# Editing a minibinder against Peritrophic matrix protein 1-B

Sequence of the target, Peritrophic matrix protein 1-B: MKQTVFLILFVAFSHASPLIDYRLTLQPPKNCTSAGLLCETCSELVACVENNDHTFRKDHVQTCPSGQKCVKGGCSSDSDPFCDGVADLAFPCKKVGIFPDPFYCNKFVLCVDMGQSRLQAYSSRCEDGLGYNIETGVCDVKLSGGCKVDEFPVPLCGKAGDSGALEGKPMEYYTCEEYSSGKRVLYPVIDVCPNAETYENYKCVSK

Starting minibinder: MSDKFTLEDAMIVFQALVRVEEYGFKLSKAQAERALEALDKLAADEDADLNNPLIKFDKGRIDRIKKVIKENVQ

Modelled complex:
Amino acid sequence: MKQTVFLILFVAFSHASPLIDYRLTLQPPKNCTSAGLLCETCSELVACVENNDHTFRKDHVQTCPSGQKCVKGGCSSDSDPFCDGVADLAFPCKKVGIFPDPFYCNKFVLCVDMGQSRLQAYSSRCEDGLGYNIETGVCDVKLSGGCKVDEFPVPLCGKAGDSGALEGKPMEYYTCEEYSSGKRVLYPVIDVCPNAETYENYKCVSK
Amino acid sequence: MSDKFTLEDAMIVFQALVRVEEYGFKLSKAQAERALEALDKLAADEDADLNNPLIKFDKGRIDRIKKVIKENVQ
Repeated sequence: MKQTVFLILFVAFSHASPLIDYRLTLQPPKNCTSAGLLCETCSELVACVENNDHTFRKDHVQTCPSGQKCVKGGCSSDSDPFCDGVADLAFPCKKVGIFPDPFYCNKFVLCVDMGQSRLQAYSSRCEDGLGYNIETGVCDVKLSGGCKVDEFPVPLCGKAGDSGALEGKPMEYYTCEEYSSGKRVLYPVIDVCPNAETYENYKCVSK
Repeated sequence: MSDKFTLEDAMIVFQALVRVEEYGFKLSKAQAERALEALDKLAADEDADLNNPLIKFDKGRIDRIKKVIKENVQ
């Protein structure tokens, strides 16, 4: 009786909360509403410049260095309740090339060989109003104002281990990984198949 | 007179080289034409930033890069 009751209770496990794509937790890039310095995101400082027709453009000022966040119109290491929770994850370059940013549709990452088996990631921002296009490899997507789900160049992650070839570049693939610092979020990691192979059914294959 | 060499042009040339030199792929005709066009813009643009911090192209290497591209079209 008692042992059977305990075994039944152990079998009736509920699932942990599903992991969600980190991109769904981020605020989209902010738009200009007045002239001056603007933290477009927690990592990007822009200048809002008024045009002759009283619209605004964003002129990029800087990406905040590691250990700093963009707050109140500047990069700072001071604590900030909004930005302290945002991951300071450097993009993990797997291969040399240009890749979509895992978090923002208007950014891309240049991965370069620094020698000694070390790759360096350089994050860069597209021109105002443009997003990164995987198929062309340049910033030629006209954005609606923020990063809508269909404006992300990489599909949203549903669960850890989700993977697929990138549209238009079948030698490049994403794999959804859990963020390593204990957050309950997923993000896409980009890699490239060796030996002119293409990505199919969770592996690189020869034609 | 000449079109300005843009970041987009630099990204196109860099990706063409990576596809050929790092991954051993051939370029489509369209990919090669766009990259050669970008290199012509680099050669003609007197104000081109030769020290673009993201992607650095030395004007002295244009002919070598064009040869690599032309030899690796599908």

All structures here were computed, so every effect on binding is a prediction rather than a measurement.

## Helix 1 and the target's nonpolar strands

The first design put phenylalanine in place of the binder's Glu8 and valine in place of Phe25. Predicted binding was far weaker. Glu8, on helix 1, had rested against target Val138, while Phe25, in the following loop, had covered target Met171 and Ala196. The variant could not be placed reliably on the target, so neither edit could be singled out. The starting sequence remained the incumbent, the best design so far.

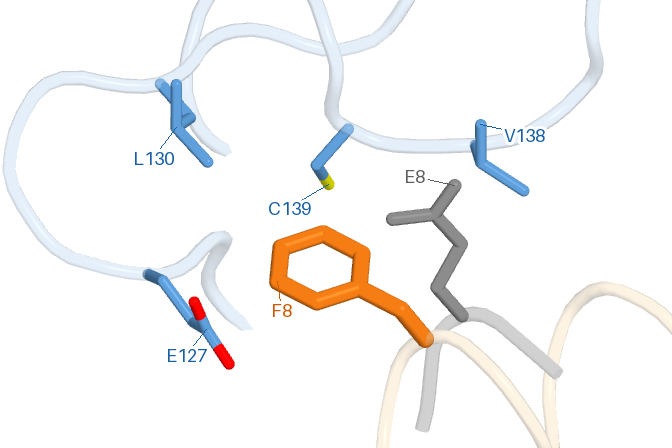
Phenylalanine in place of Glu8 near target Val138 and Cys139, with the old side chain gray, the new one orange and target residues blue. Dashes in these pictures mark polar contacts in a single prediction; the text counts only contacts that most of the models share.

Arginine in place of Ile12, with tryptophan in place of Phe14, was predicted to destabilize the complex greatly. Ile12 had touched target Val138, and Phe14 had lain across target Gly97, Ile98 and Leu110. No dependable binding mode emerged. A charge or a larger ring may fit poorly against these nonpolar strands.

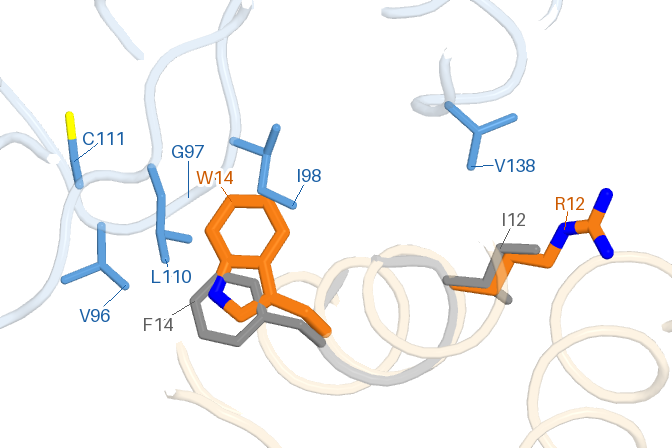
Arginine in place of Ile12 and tryptophan in place of Phe14, overlaid on the earlier pose near target Ile98, Leu110 and Val138.

Methionine in place of Glu8 and threonine in place of Leu54 were expected to reduce affinity. Met8 still met target Val138, but on helix 3 the shorter, more polar Thr54 lost leucine's contact with target Leu110. The binder shifted: its Leu7 reached target Phe108, its Met11 reached target Cys139, and its Ile12 left Val138. Loss of the helix 3 contact may have outweighed the additions.

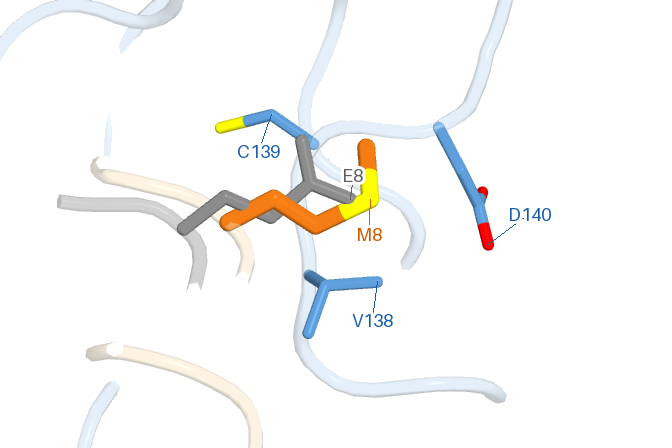
Methionine in place of Glu8 near target Val138 and Cys139, with the old binder overlaid on the new pose.

With tyrosine in place of both Met11 and Ile55, the predicted effect was strongly negative. Met11 had nestled among target Ile98, Phe108, Tyr132 and Val138, and Ile55 had leaned on target Leu110. The variant's placement was uncertain. A rigid ring may not fit where flexible methionine did, although either edit could have been responsible.

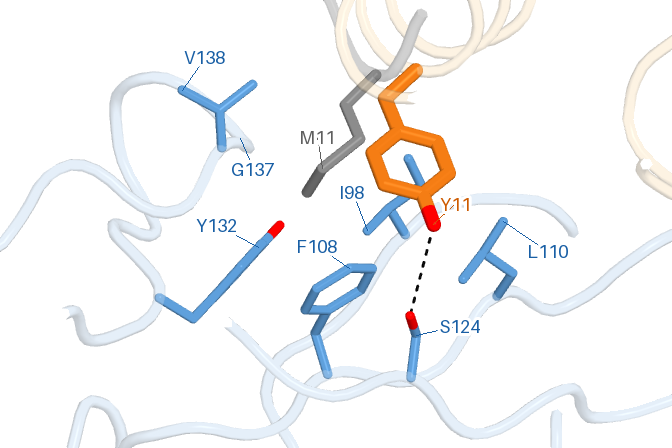
Tyrosine in place of Met11 among target Ile98, Phe108, Tyr132 and Val138.

## Helix 3 and the span of helix 1

Isoleucine in place of Leu54 left predicted binding about the same. Ile54 kept the contact with target Leu110 and added target Tyr122, while binder Leu7 reached target Phe108. Either aliphatic shape seemed acceptable here, and the extra contacts did not displace the incumbent.

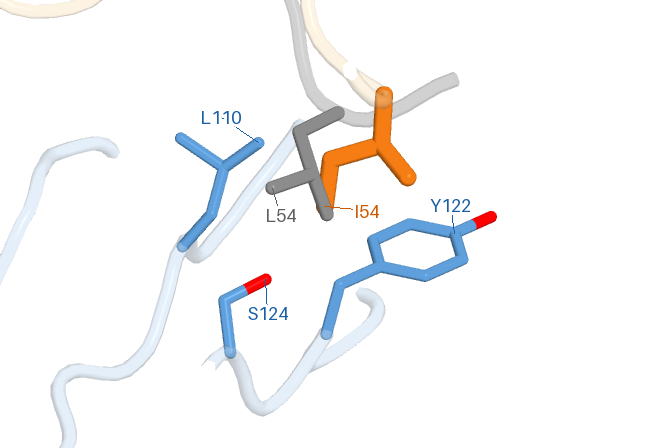
Isoleucine in place of Leu54 beside target Leu110 and Tyr122.

A design with aspartate in place of Ile12 and lysine in place of Tyr23 was predicted to bind much more weakly. Ile12 had met target Val138, while Tyr23 had lain against target Lys95 and Val192 and hydrogen-bonded to the backbone of target Val96. No trustworthy pose remained. Plausibly, aspartate suited its nonpolar neighbor poorly, or lysine was repelled by Lys95.

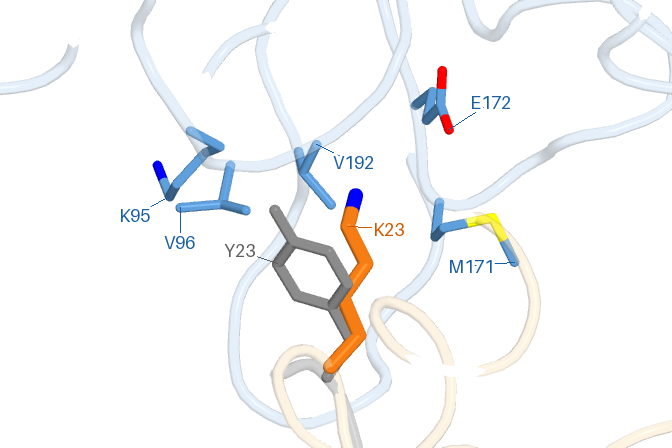
Lysine in place of Tyr23, overlaid on the earlier pose near target Lys95, Val96 and Val192.

Tyrosine in place of Glu8, with tryptophan in place of Arg19, was expected to reduce affinity sharply. Glu8 had contacted target Val138, whereas Arg19 had only grazed target Met171. The new contacts could not be established. Both designs with a ring at position 8 had now fared badly, suggesting limited room, though each carried another edit.

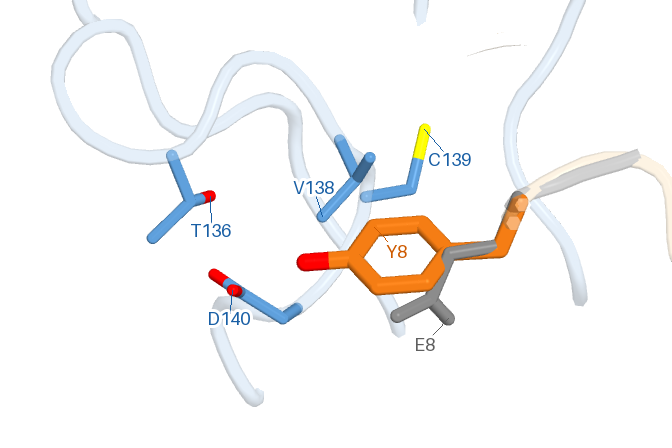
Tyrosine in place of Glu8, overlaid on the earlier pose near target Val138 and Cys139.

## The target backbone around Gly137 and the binder's loop

Methionine in place of Phe14 and asparagine in place of Gln15 were predicted to stabilize the complex. Met14 retained the contacts with target Gly97, Ile98 and Leu110. The shorter Asn15 kept the hydrogen bond to the backbone of target Gly137, but gave up packing against target Ile98 and a hydrogen bond to target Lys169. Binder Val18 also reached Gly97. These contacts did not clearly explain the gain. Both edits were carried forward in the new incumbent.

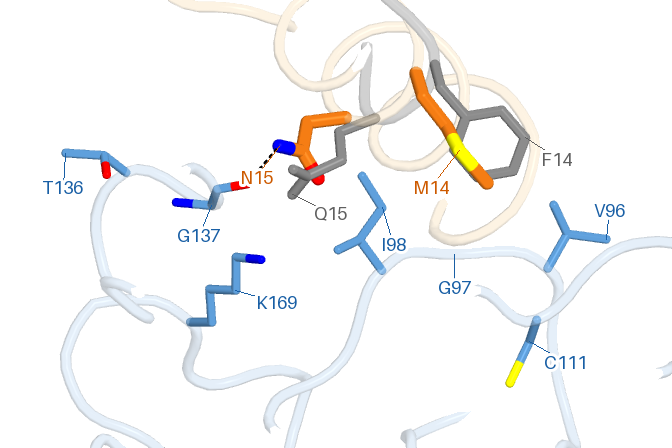
Methionine in place of Phe14 and asparagine in place of Gln15 near target Gly97, Ile98, Gly137 and Lys169.

Glutamine in place of Asn15, with leucine in place of Gly24, made predicted binding far weaker. Asn15 had bonded to target Gly137, and Gly24 had just brushed target Ala196. The variant had no reliable pose. Since the starting design had accommodated glutamine, leucine was the likelier cause: loops often need backbone angles that glycine adopts most easily.

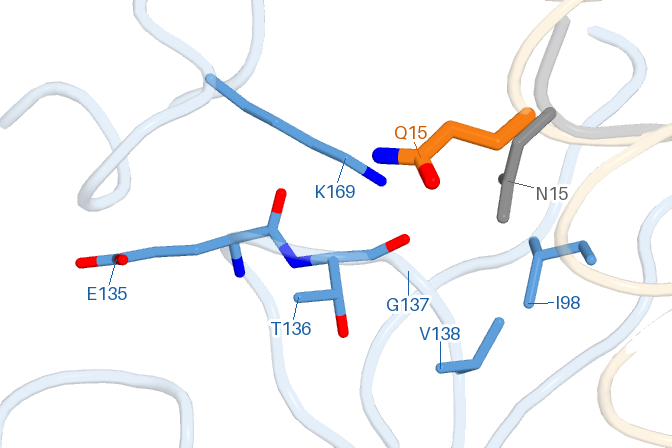
Glutamine in place of Asn15, overlaid on the earlier pose near target Ile98, Gly137 and Lys169.

For asparagine in place of Glu8 and isoleucine in place of Phe25, the predicted effect was positive. Asn8 kept the contact with target Val138, and also packed against target Cys139 and hydrogen-bonded to its backbone. Ile25 covered target Met171 and Ala196 as phenylalanine had, while binder Met14 lost target Gly97. The short amide's new hydrogen bond was a plausible cause, though it was not tested alone. This design became the incumbent.

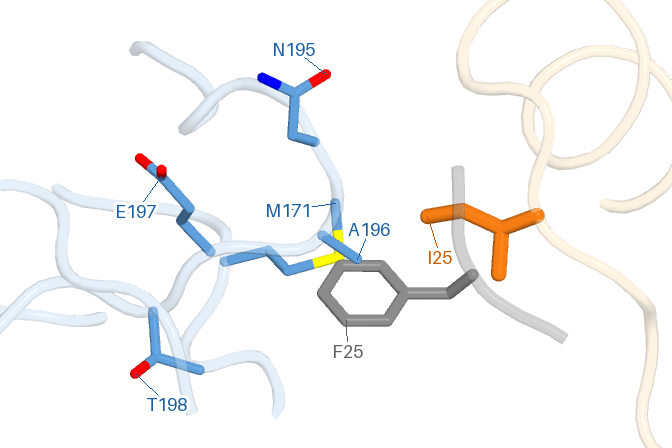
Isoleucine in place of Phe25 beside target Met171 and Ala196.

## The target surface from Lys95 to Val112

Glutamate in place of Asn8 and asparagine in place of Tyr23 were predicted to destabilize the complex severely. Glu8 touched target Val138 but lost the packing and hydrogen bond with target Cys139. Asn23 hydrogen-bonded to target Lys95, giving up tyrosine's hold on target Val192 and the Val96 backbone. Binder Met14 picked up target Leu110, apparently too little to offset these losses.

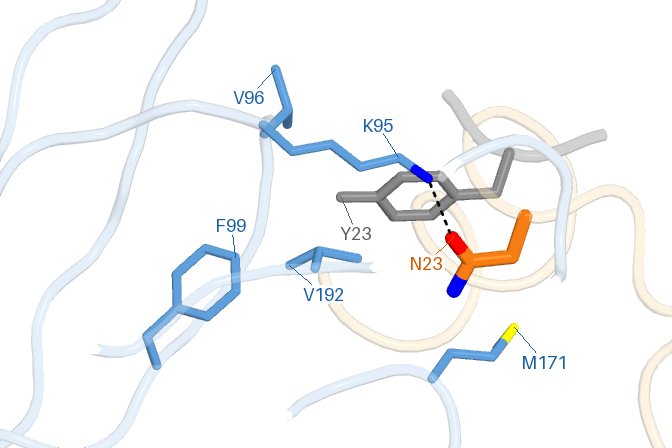
Asparagine in place of Tyr23 near target Lys95, Val96 and Val192.

Phenylalanine in place of Met14 had an essentially neutral predicted effect. Where methionine had touched target Ile98, the ring also reached target Gly97, Leu110 and Val112. The incumbent kept Met14. This reversal hinted that Asn15 had mattered more in the earlier paired gain, although the surrounding sequence had since changed.

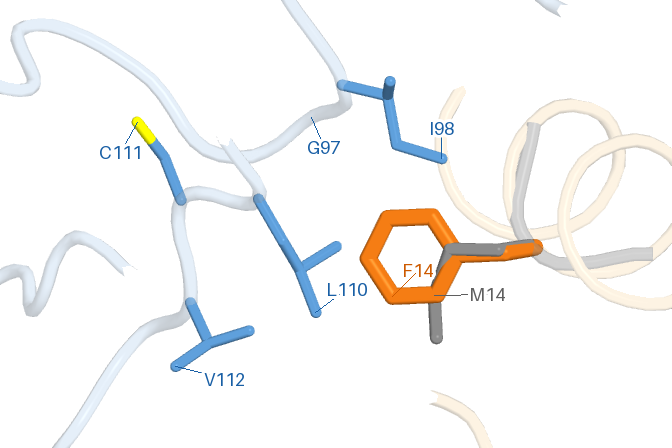
Phenylalanine in place of Met14 near target Gly97, Ile98, Leu110 and Val112.

Arginine in place of Leu7, with tryptophan in place of Tyr23, left expected affinity roughly unchanged. Arg7 traded packing against target Phe108 for a hydrogen bond to the backbone of target Arg125. Trp23 preserved the bond to target Val96 and the contact with target Val192, adding target Phe99 and Glu172. Like tyrosine, tryptophan combines a ring with a hydrogen-bond donor, which may explain the tolerance. Neither edit was kept.

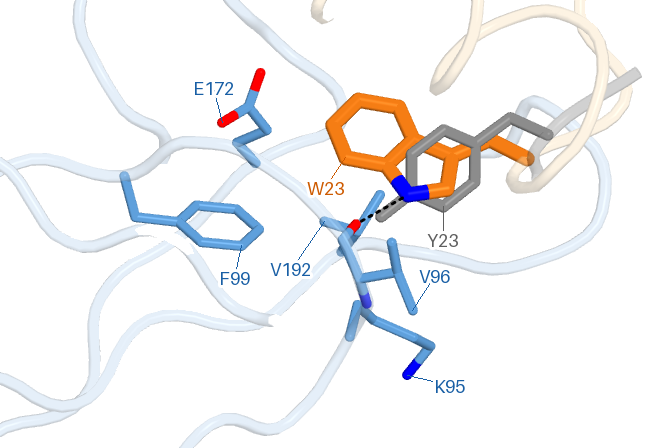
Tryptophan in place of Tyr23 near target Val96, Phe99, Glu172 and Val192.

With tyrosine in place of Leu7 and glutamate in place of Tyr23, the binder was predicted to bind far more weakly. Tyr7 left target Phe108 and only skimmed target Arg125 and Glu127. Glu23 formed a salt bridge with target Lys95 but lost target Val96 and Val192. Binder Pro53 gained target Tyr122, while binder Ile25 lost target Ala196. Pairing charges apparently could not make up for the lost packing.

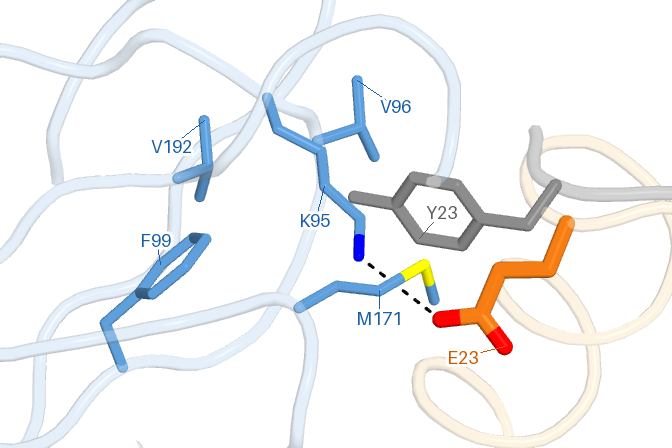
Glutamate in place of Tyr23 near target Lys95, Val96 and Val192.

Valine in place of Asp58 was expected to enhance affinity. Neither side chain at this helix 3 position made lasting contact with the target, so the effect was probably indirect. Binder Leu7 gained target Cys126, and binder Glu22 packed against target Lys95 and formed a salt bridge with it. Meanwhile, binder Tyr23 lost target Val192 and its bond to target Val96, and binder Ile25 left target Met171. Removing the charge may have altered how the helices settled. Val58 joined the incumbent.

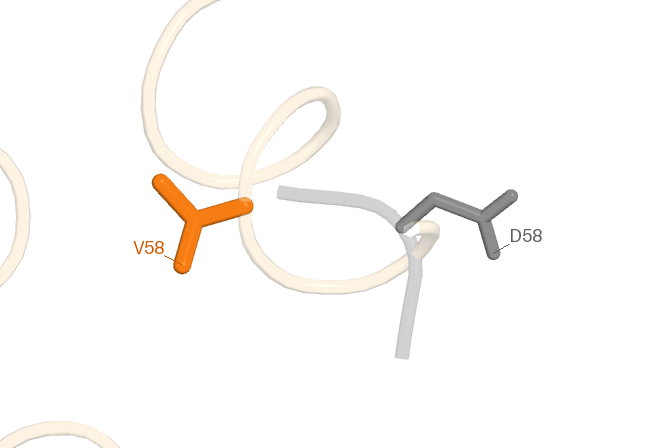
Valine in place of Asp58, with the old binder overlaid on the new pose and no target residue near enough to draw.

Isoleucine in place of Tyr23 and lysine in place of Leu54 had a strongly negative predicted effect. In the incumbent, Tyr23 lay against target Lys95 and Met171 and hydrogen-bonded to target Glu172; Ile23 kept only Met171. Lys54 lost leucine's contact with target Leu110, a poor partner for a charge. Binder Leu7, Met14 and Glu22 also lost packing against target Cys126, Ile98 and Lys95, respectively, suggesting a widely loosened interface. The incumbent stood.

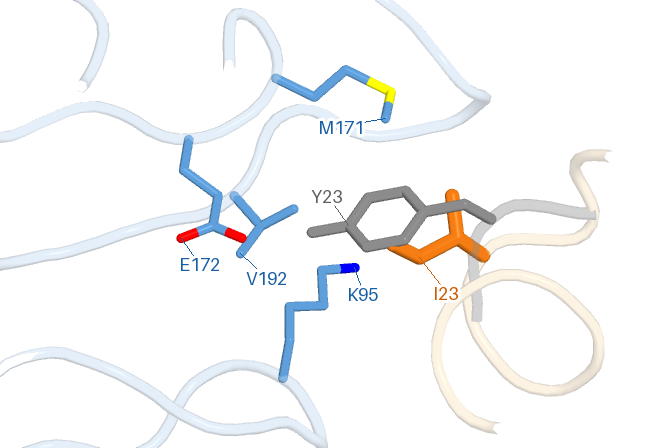
Isoleucine in place of Tyr23 near target Lys95, Met171 and Glu172.

## The whole interface

The best design overall carried Asn8, Met14, Asn15, Ile25 and Val58, and was predicted to bind far more tightly than the starting one.

Its sequence: MSDKFTLNDAMIVMNALVRVEEYGIKLSKAQAERALEALDKLAADEDADLNNPLIKFVKGRIDRIKKVIKENVQ

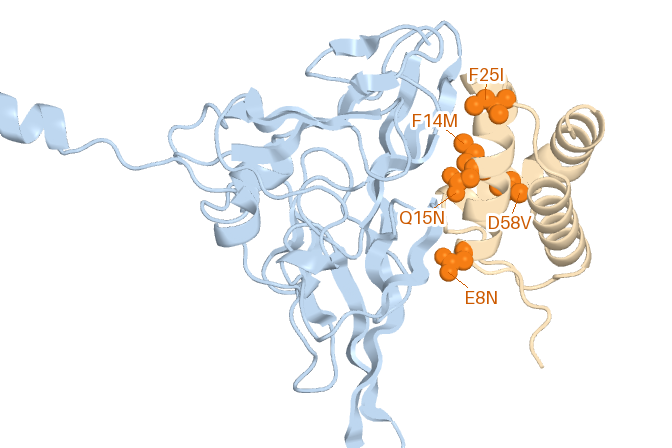
The final complex, with the target pale blue, the binder pale orange and side chains that differ from the start as orange spheres.

The predictions favored a nonpolar face on binder helix 1: Leu7 against target Phe108, Met11 among target Ile98, Phe108, Tyr132 and Val138, methionine or phenylalanine at 14 over Ile98, and Val18 against target Val96. Beside that face, the favored designs had asparagines at 8 and 15, bonding to the target backbone at Cys139 and Gly137. They also had an aromatic hydrogen-bond donor at 23 and leucine or isoleucine at 54 against target Leu110. Valine was preferred to aspartate at 58, and came with a salt bridge from binder Glu22 to target Lys95.

The predictions disfavored designs with rings at binder positions 8 or 11, charge at 12, nonaromatic residues at 23, leucine at 24, or polar side chains at 54. Each of those edits came paired with another, so these cautions remain inferences.